Researcher: A phenylalanine, next to a tryptophan in a helix, stands out at this site on the N-acetyltransferase GCN5 from Streptococcus pseudoporcinus.

The target sequence is MGHVTVFAEDADKTEGSFACMVVIRELDSSEVDRVAEIWLKMNKITHDYIDSSFWDKNLAEVRSQFLESEIYVAVDKQNICGFIGLTGEFVAGLFVETHYQSKGIGKQLLNTAKHYHTHLDLHVYSANQKAIKFYLSQGFEIDSVGVDASTNQKEYLLSW

The starting minibinder, 64 residues long, is MVKFSKFSEEEIAEVKELLVKYKEKIKNGDFDAKEFKKENPGLDRKLYILFFWFISQYYLFKKN

The predicted pose of the binder on its target:
């Protein structure tokens, strides 16, 4: 998955999905372990080029950082099934667990970020066409194109 | 929850330079957050947090 981990939500699918009766709300401090678990699992799967021990070794630090971050969670019958993390006006991450994908949850999480922000930015590598398609469908526009110095890969700055 | 102010282009560039500097340690599992903090004692907390978010984003697309 790409620069922003998005598990695509098709607008047509979201209109028909009554199984997406989730509540979107702010992360409670008691829920940090659950959100960190989603973060850990998704990154290990997505980033098979990074030694998996990196994620385990840094879990305690990430937990601490989540308590200092703007995070909204998607909750299905008391189960957190996804979250969006923001740093400033950047969408830092958008995670929806595999079994909950394509049910409009990503759109709902992003809409919550839009409610609290007048501008949102994110970087996405050009290779992540699935994420690009999603964000463009959500009213983001390509603001600029560049090459990320750390990876030498073409990236877009998408802005809402 | 804590909401940070907008990041400047200079702040983003600083974080990206740190990603380049630590790229191999991150990839190889040799990265240690306590050691990182000791090596970068003046790094603002909000930039440190952005650094960790960017790790999960920037290494997804490394192609052969």
């Amino acid at each position: 998955m790409g620069h922003v981990t998005v598990f695509a939500e098709d607008a047509d699918k979201t209109e028909g999905s009554f199984a997406c009766m989730v509540v979107i709300r702010e992360l409670d401090s008691s829920e940090v372990d659950r959100v960190a678990e989603i973060w850990l699992k998704m990154n290990k799967i997505t980033h098979d080029y990074i030694d998996s021990s990196f994620w385990d070794k840094n879990l305690a630090e990430v937990r601490s950082q989540f308590l200092e971050s703007e995070i909204y969670v998607a909750v299905d019958k008391q189960n957190i099934c996804g979250f969006i993390g923001l740093t400033g006006e950047f969408v830092a991450g958008l995670f929806v667990e595999t079994h909950y994908q394509s049910k409009g949850i990503g759109k709902q999480l992003l809409n919550t970020a839009k409610h609290y922000h007048t501008h949102l930015d994110l970087h996405v590598y050009s290779a992540n066409q699935k994420a690009i398609k999603f964000y463009l469908s959500q009213g983001f526009e390509i603001d600029s194109v560049g090459v990320d110095a750390s990876t030498n890969q073409k990236e877009y700055l998408l802005s809402w | 929850m804590v909401k940070f102010s907008k990041f400047s282009e200079e702040e983003i560039a600083e974080v990206k330079e740190l990603l380049v500097k630590y790229k191999e340690k991150i990839k190889n599992g040799d990265f240690d957050a306590k050691e990182f903090k000791k090596e970068n004692p003046g790094l603002d907390r909000k930039l440190y947090i952005l650094f960790f978010w960017f790790i999960s984003q920037y290494y997804l697309f490394k192609k052969n």

Modeller: That phenylalanine is target F54. Every structure and outcome here is computed, and none is confirmed by experiment. Each replacement is made in the binder and judged against the parent sequence, the best design so far.

Researcher: What does D32→T do, in the loop before the binder's second helix?

Modeller: The modelled interface deteriorates sharply. D32 has no steady contact with the target, and the variant cannot be placed reliably. Contacts don't explain this, though the aspartate may support the binder's own fold.

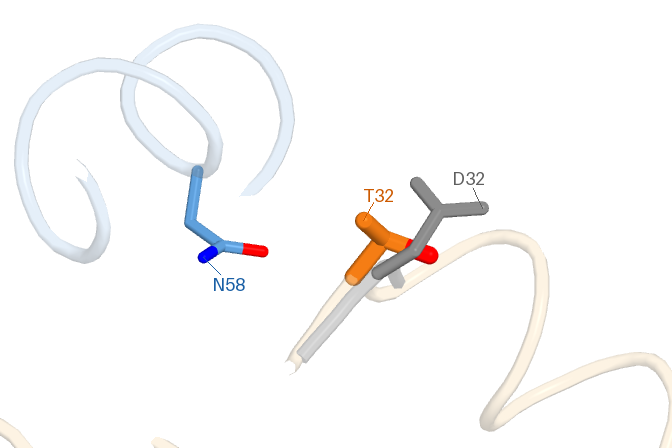
D32→T overlaid on the parent's pose near target N58, with the old side chain gray, the new one orange and target residues blue. These views use one predicted model apiece and draw its polar contacts as dashes; only those that persist from model to model count as bonds in the text.

Researcher: And I26→G, in the first helix?

Modeller: It is predicted to bind far more weakly. I26 rests against target I50 and F54, whereas the glycine design has no dependable pose. Removing the side chain probably empties a hydrophobic contact and loosens the helix.

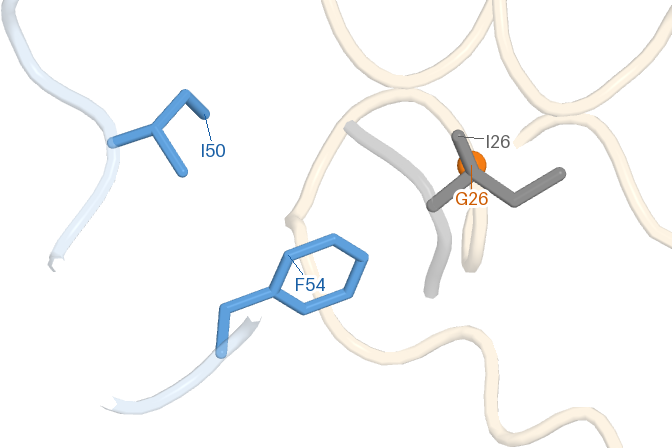
I26→G beside target I50 and F54.

Researcher: What about F31→Q, in the loop that follows?

Modeller: Predicted affinity decreases steeply. F31 packs against target F54 and N58, and with glutamine the docking becomes uncertain. A flexible polar amide is presumably a poor substitute for a ring of that shape.

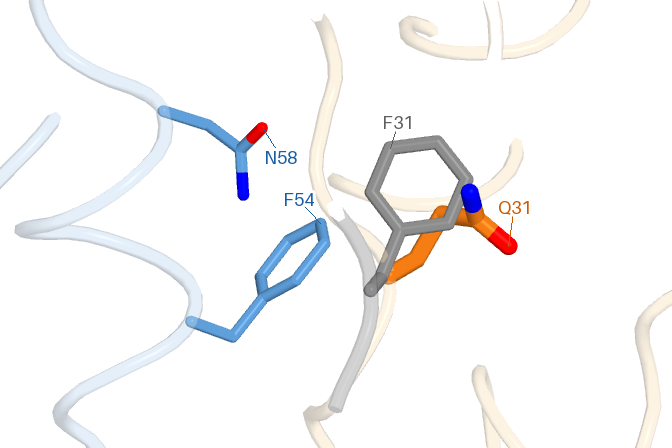
F31→Q superimposed on the parent's pose, with target F54 and N58.

Researcher: How does R45→S/K62→L fare?

Modeller: The pair underperforms in silico. R45, in the third helix, forms salt bridges with target E61 and E68, while K62 in the tail only grazes target Y49 and Q153. No reliable pose remains. Losing a positive charge beside those glutamates is a plausible cause, but the replacements aren't separated.

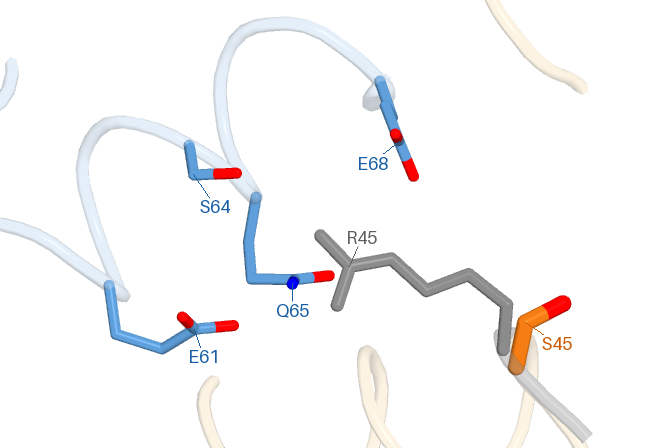
R45→S among target E61, S64, Q65 and E68.

Researcher: What happens with I26→V?

Modeller: It is disfavored by the calculation, though less severely than glycine. The isoleucine's packing on target I50 and F54 again gives way to an uncertain pose. Valine is hydrophobic but a carbon shorter, which suggests that reach matters here.

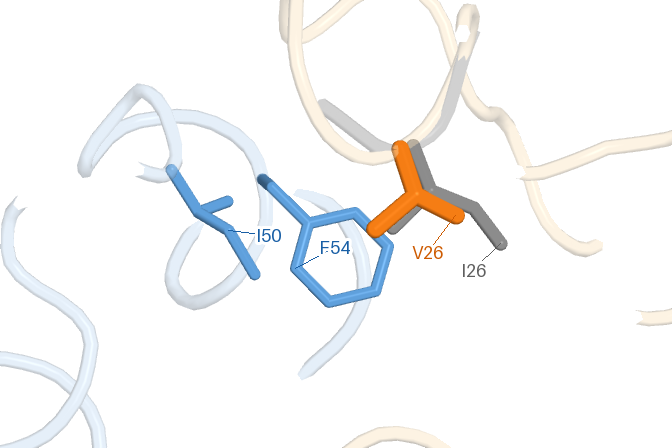
I26→V next to target I50 and F54.

Researcher: And K63→L, near the end of the tail?

Modeller: Predicted affinity decreases. K63 merely brushes target Q153, yet the leucine design has no trustworthy placement. So faint a contact doesn't account for the result.

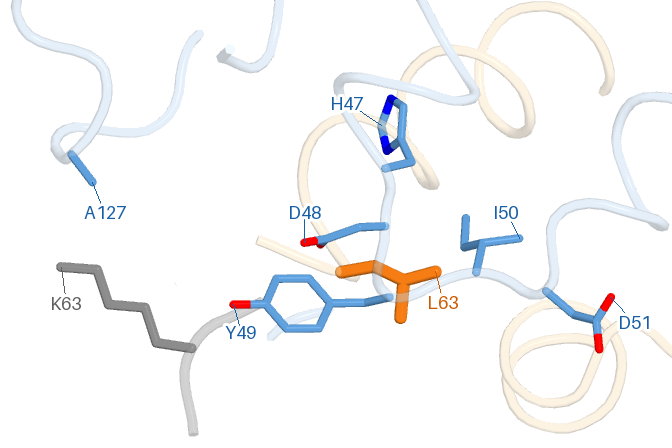
K63→L laid onto the parent's pose near target H47 through D51 and A127.

Researcher: What does Y48→L do in the third helix?

Modeller: The modelled interface improves, and this becomes the parent sequence. Y48 packs on target E61 and hydrogen-bonds to it, whereas leucine only skims target E61 and Q65. Meanwhile, binder F31 and A33 gain backbone hydrogen bonds to target N58. The smaller side chain may let that stretch settle closer.

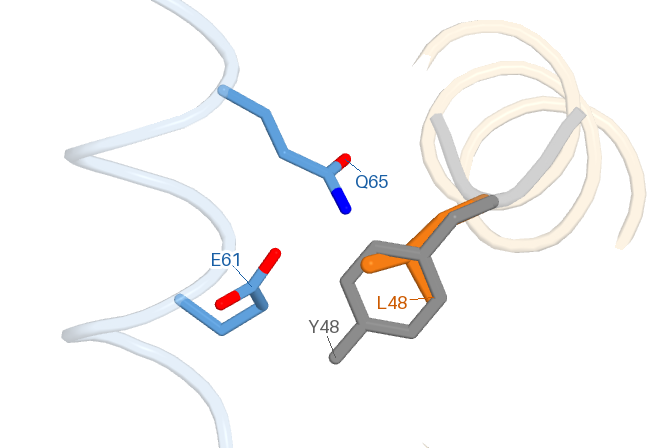
Y48→L facing target E61 and Q65.

Researcher: How about Q57→E/F61→P?

Modeller: That design is predicted to bind much more weakly. Q57, ending the third helix, hydrogen-bonds to the backbone of target V91 and A92 and packs on target H3, V4 and A92. Glutamate keeps only the A92 packing. In the tail, proline retains F61's contact with target Y49 but loses I50, and binder Y59 leaves target Y125. Glutamate cannot donate hydrogen bonds as an amide does, which may contribute, although neither replacement is isolated.

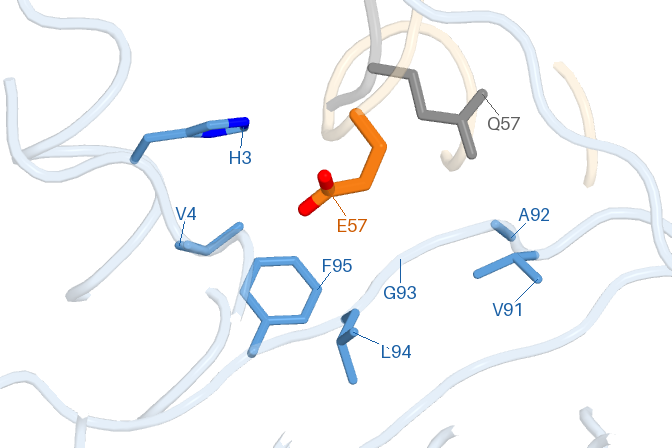
Q57→E with target H3, V4 and the stretch from V91 to F95.

Researcher: And G29→H/W53→H?

Modeller: The calculation strongly disfavors it. The backbone of loop residue G29 hydrogen-bonds to target K57, and W53, in the third helix, lies against target F66, G85, A92, G93 and F95. The variant finds no convincing pose. Histidine could crowd the loop, underfill the tryptophan's nonpolar pocket, or both.

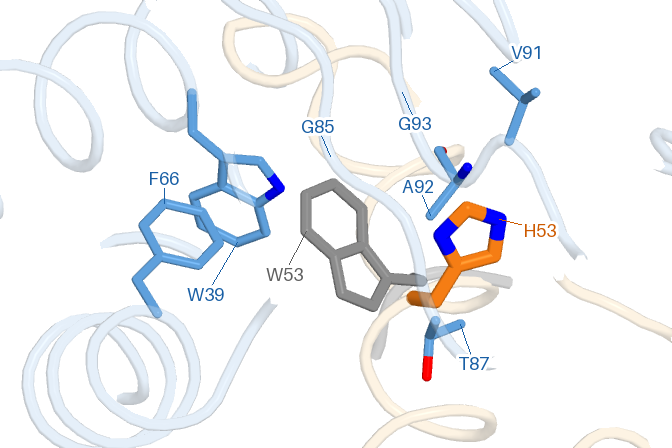
W53→H overlaid on the parent's pose, amid target W39, F66, G85, A92 and G93.

Researcher: What comes of K16→R, in the first helix?

Modeller: Predicted affinity is essentially unchanged, so the parent sequence stays. Arginine preserves the lysine's salt bridge to target E155, and both it and binder I12 pick up contact with target M1. Either positive side chain seems to serve.

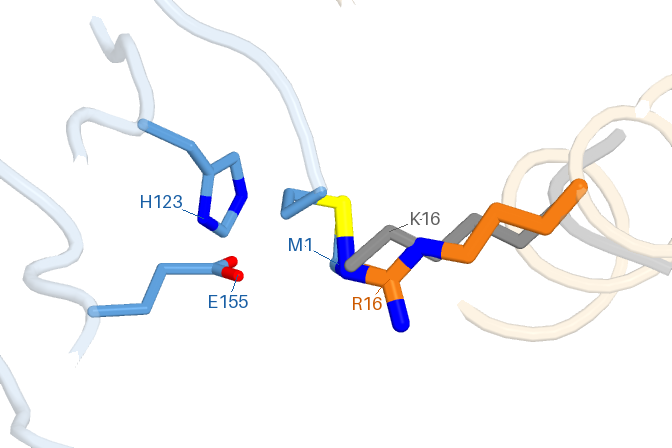
K16→R near target M1, H123 and E155.

Researcher: And F52→L, in the middle of the third helix?

Modeller: It underperforms badly in silico. F52 lies along a target helix, touching N58, E61, V62 and Q65, while the leucine design cannot be docked with confidence. Hydrophobicity alone appears insufficient without the broad, flat ring.

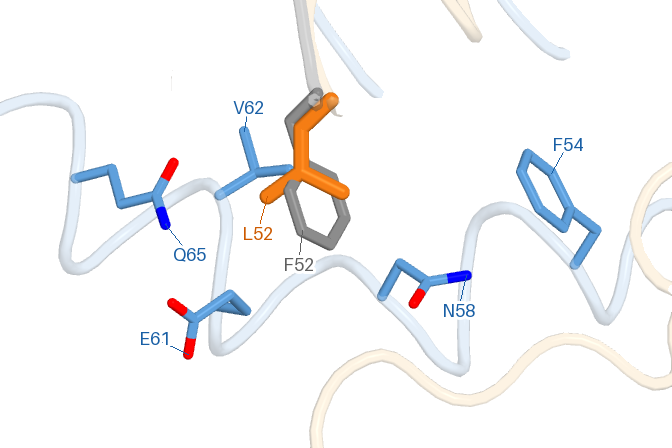
F52→L against target F54, N58, E61, V62 and Q65.

Researcher: How does S5→T/A33→H compare?

Modeller: The modelled interface deteriorates markedly. S5, in the opening loop, hardly meets target G88. A33, in the second helix, packs on target E61 and hydrogen-bonds through its backbone to target N58. No secure pose survives. Histidine may be too bulky for that close approach, but the threonine could also contribute.

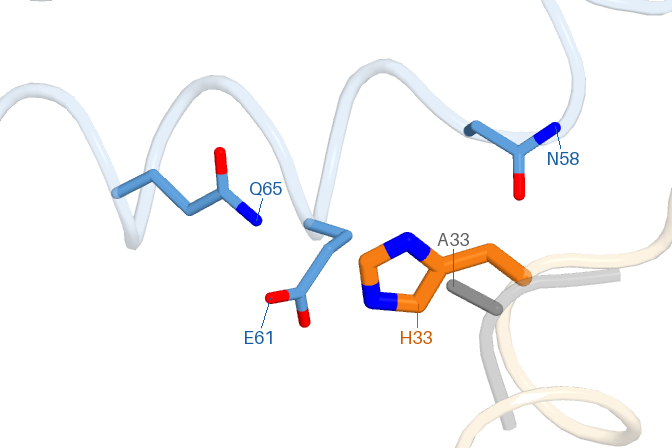
A33→H superimposed on the parent's pose beside target N58, E61 and Q65.

Researcher: What about Y59→H, in the tail?

Modeller: It performs about equally in silico and isn't kept. Y59 touches target M1, G2, H47 and Y125 and hydrogen-bonds to the G2 backbone. Histidine retains Y125 and adds target Y49, while binder M1 gains target I71. The contacts with the target's first residues look dispensable.

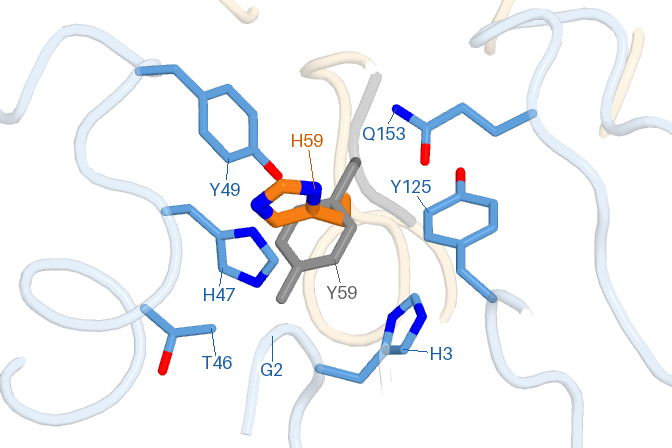
Y59→H with target G2, H47, Y49 and Y125.

Researcher: And F4→Y/K27→Y?

Modeller: This pair outperforms the parent sequence in silico, and both replacements carry forward. In the opening loop, Y4 lightly touches target T87 and G88, as F4 does, and now E68 too. In the first helix, Y27 keeps the backbone hydrogen bond to target D51 and adds packing on target Y49. Binder Y58 loses target Y125, and binder F61 loses target I50. The new aromatic contact may help, but the credit can't be divided.

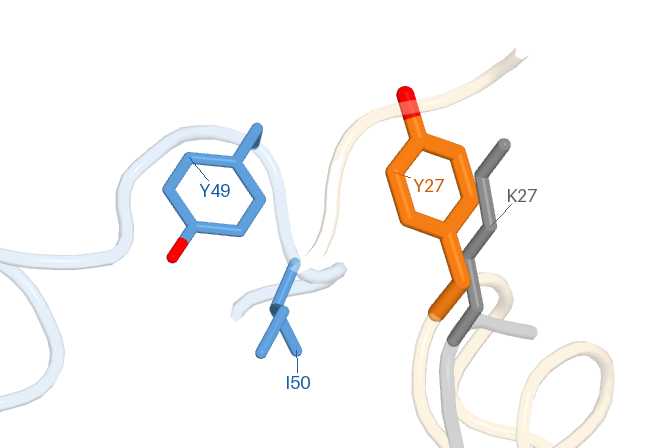
K27→Y alongside target Y49 and I50.

Researcher: What does F7→P do, just before the first helix?

Modeller: Predicted affinity increases, giving a new parent sequence. Proline packs on target T87 and F90 just as phenylalanine does. Nearby, binder Y4 gains a backbone hydrogen bond to target G88, K6 a salt bridge to target D121, and E9 a hydrogen bond to target H123. Binder W53 loses its hydrogen bond to target T87, and Q57 its packing on target A92. Proline's rigid ring may hold the loop where its neighbors can reach these partners.

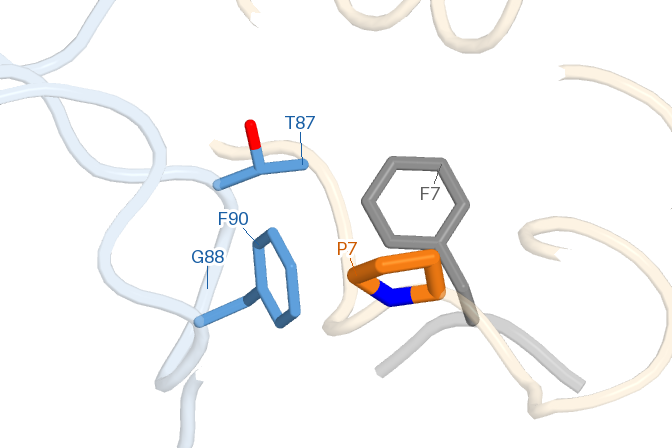
F7→P by target T87, G88 and F90.

Researcher: How does K16→R/Y58→G/F61→P fare?

Modeller: It is predicted to bind more tightly, and all three are kept. In this parent, K16 contacts target H123, D148 and E155, while arginine keeps just the D148 salt bridge. Y58 packs on target M1 and A127, whereas glycine only grazes target V4, H47 and Y125. P61 packs on target T151, replacing faint contacts with Y49 and Q153.

Elsewhere, binder G29 gains a backbone hydrogen bond to target S53, while binder I12, F52 and K62 lose target F90, Q65 and Y49, respectively. Glycine and proline may reroute the tail. Still, arginine alone is neutral in an earlier parent and the same proline appears in a disfavored pair, so no single replacement earns the credit.

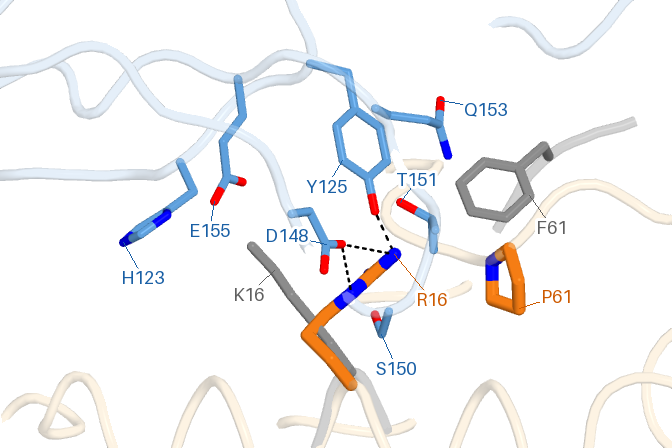
K16→R and F61→P with target H123, D148, T151, Q153 and E155.

Researcher: And F31→W/F52→V?

Modeller: Predicted affinity falls a long way. Both phenylalanines pack on target F54 and N58, with F52 also reaching target E61 and V62. Neither new residue holds a steady contact, and the pose shifts. Binder K6 loses target E89, and R45 its bonds to target E61 and S64. Tryptophan may be too large and valine too small, consistent with the other replacements at these positions, though their effects aren't separable here.

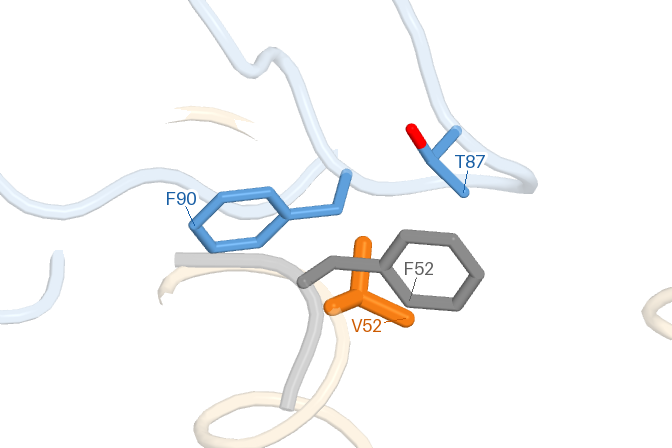
F52→V near target T87 and F90, with the parent binder laid onto the new pose.

Researcher: Which design comes out best overall?

Modeller: The one carrying F4→Y/F7→P/K16→R/K27→Y/Y48→L/Y58→G/F61→P. It far outperforms the start in silico, and its interface is modelled with confidence.

Its sequence is MVKYSKPSEEEIAEVRELLVKYKEKIYNGDFDAKEFKKENPGLDRKLLILFFWFISQGYLPKKN

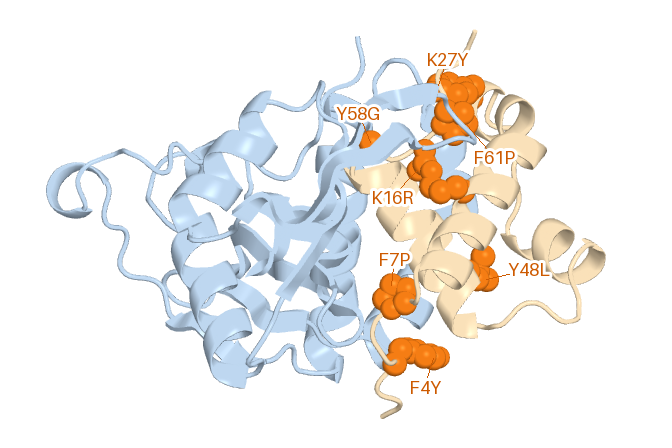
The final complex, with the target pale blue, the binder pale orange and side chains that differ from the start as orange spheres.

Researcher: So what does this target want from a binder?

Modeller: The predictions favor close hydrophobic packing around target F54, from isoleucine at binder position 26 and phenylalanines at 31 and 52. They also favor leucine over tyrosine at 48, and proline at 7 against target T87 and F90.

Support for the rest is less direct. The best design keeps W53 in the pocket by target F66 and F95, and small residues at 29 and 33, where the backbone meets the target. Its Y27 lies against target Y49, and positive side chains at 6, 16, 37 and 45 face target carboxylates.

The calculations argue against shrinking the hydrophobic anchors or making them polar. They also warn against assuming that D32 and K63 are free to change because they make little contact.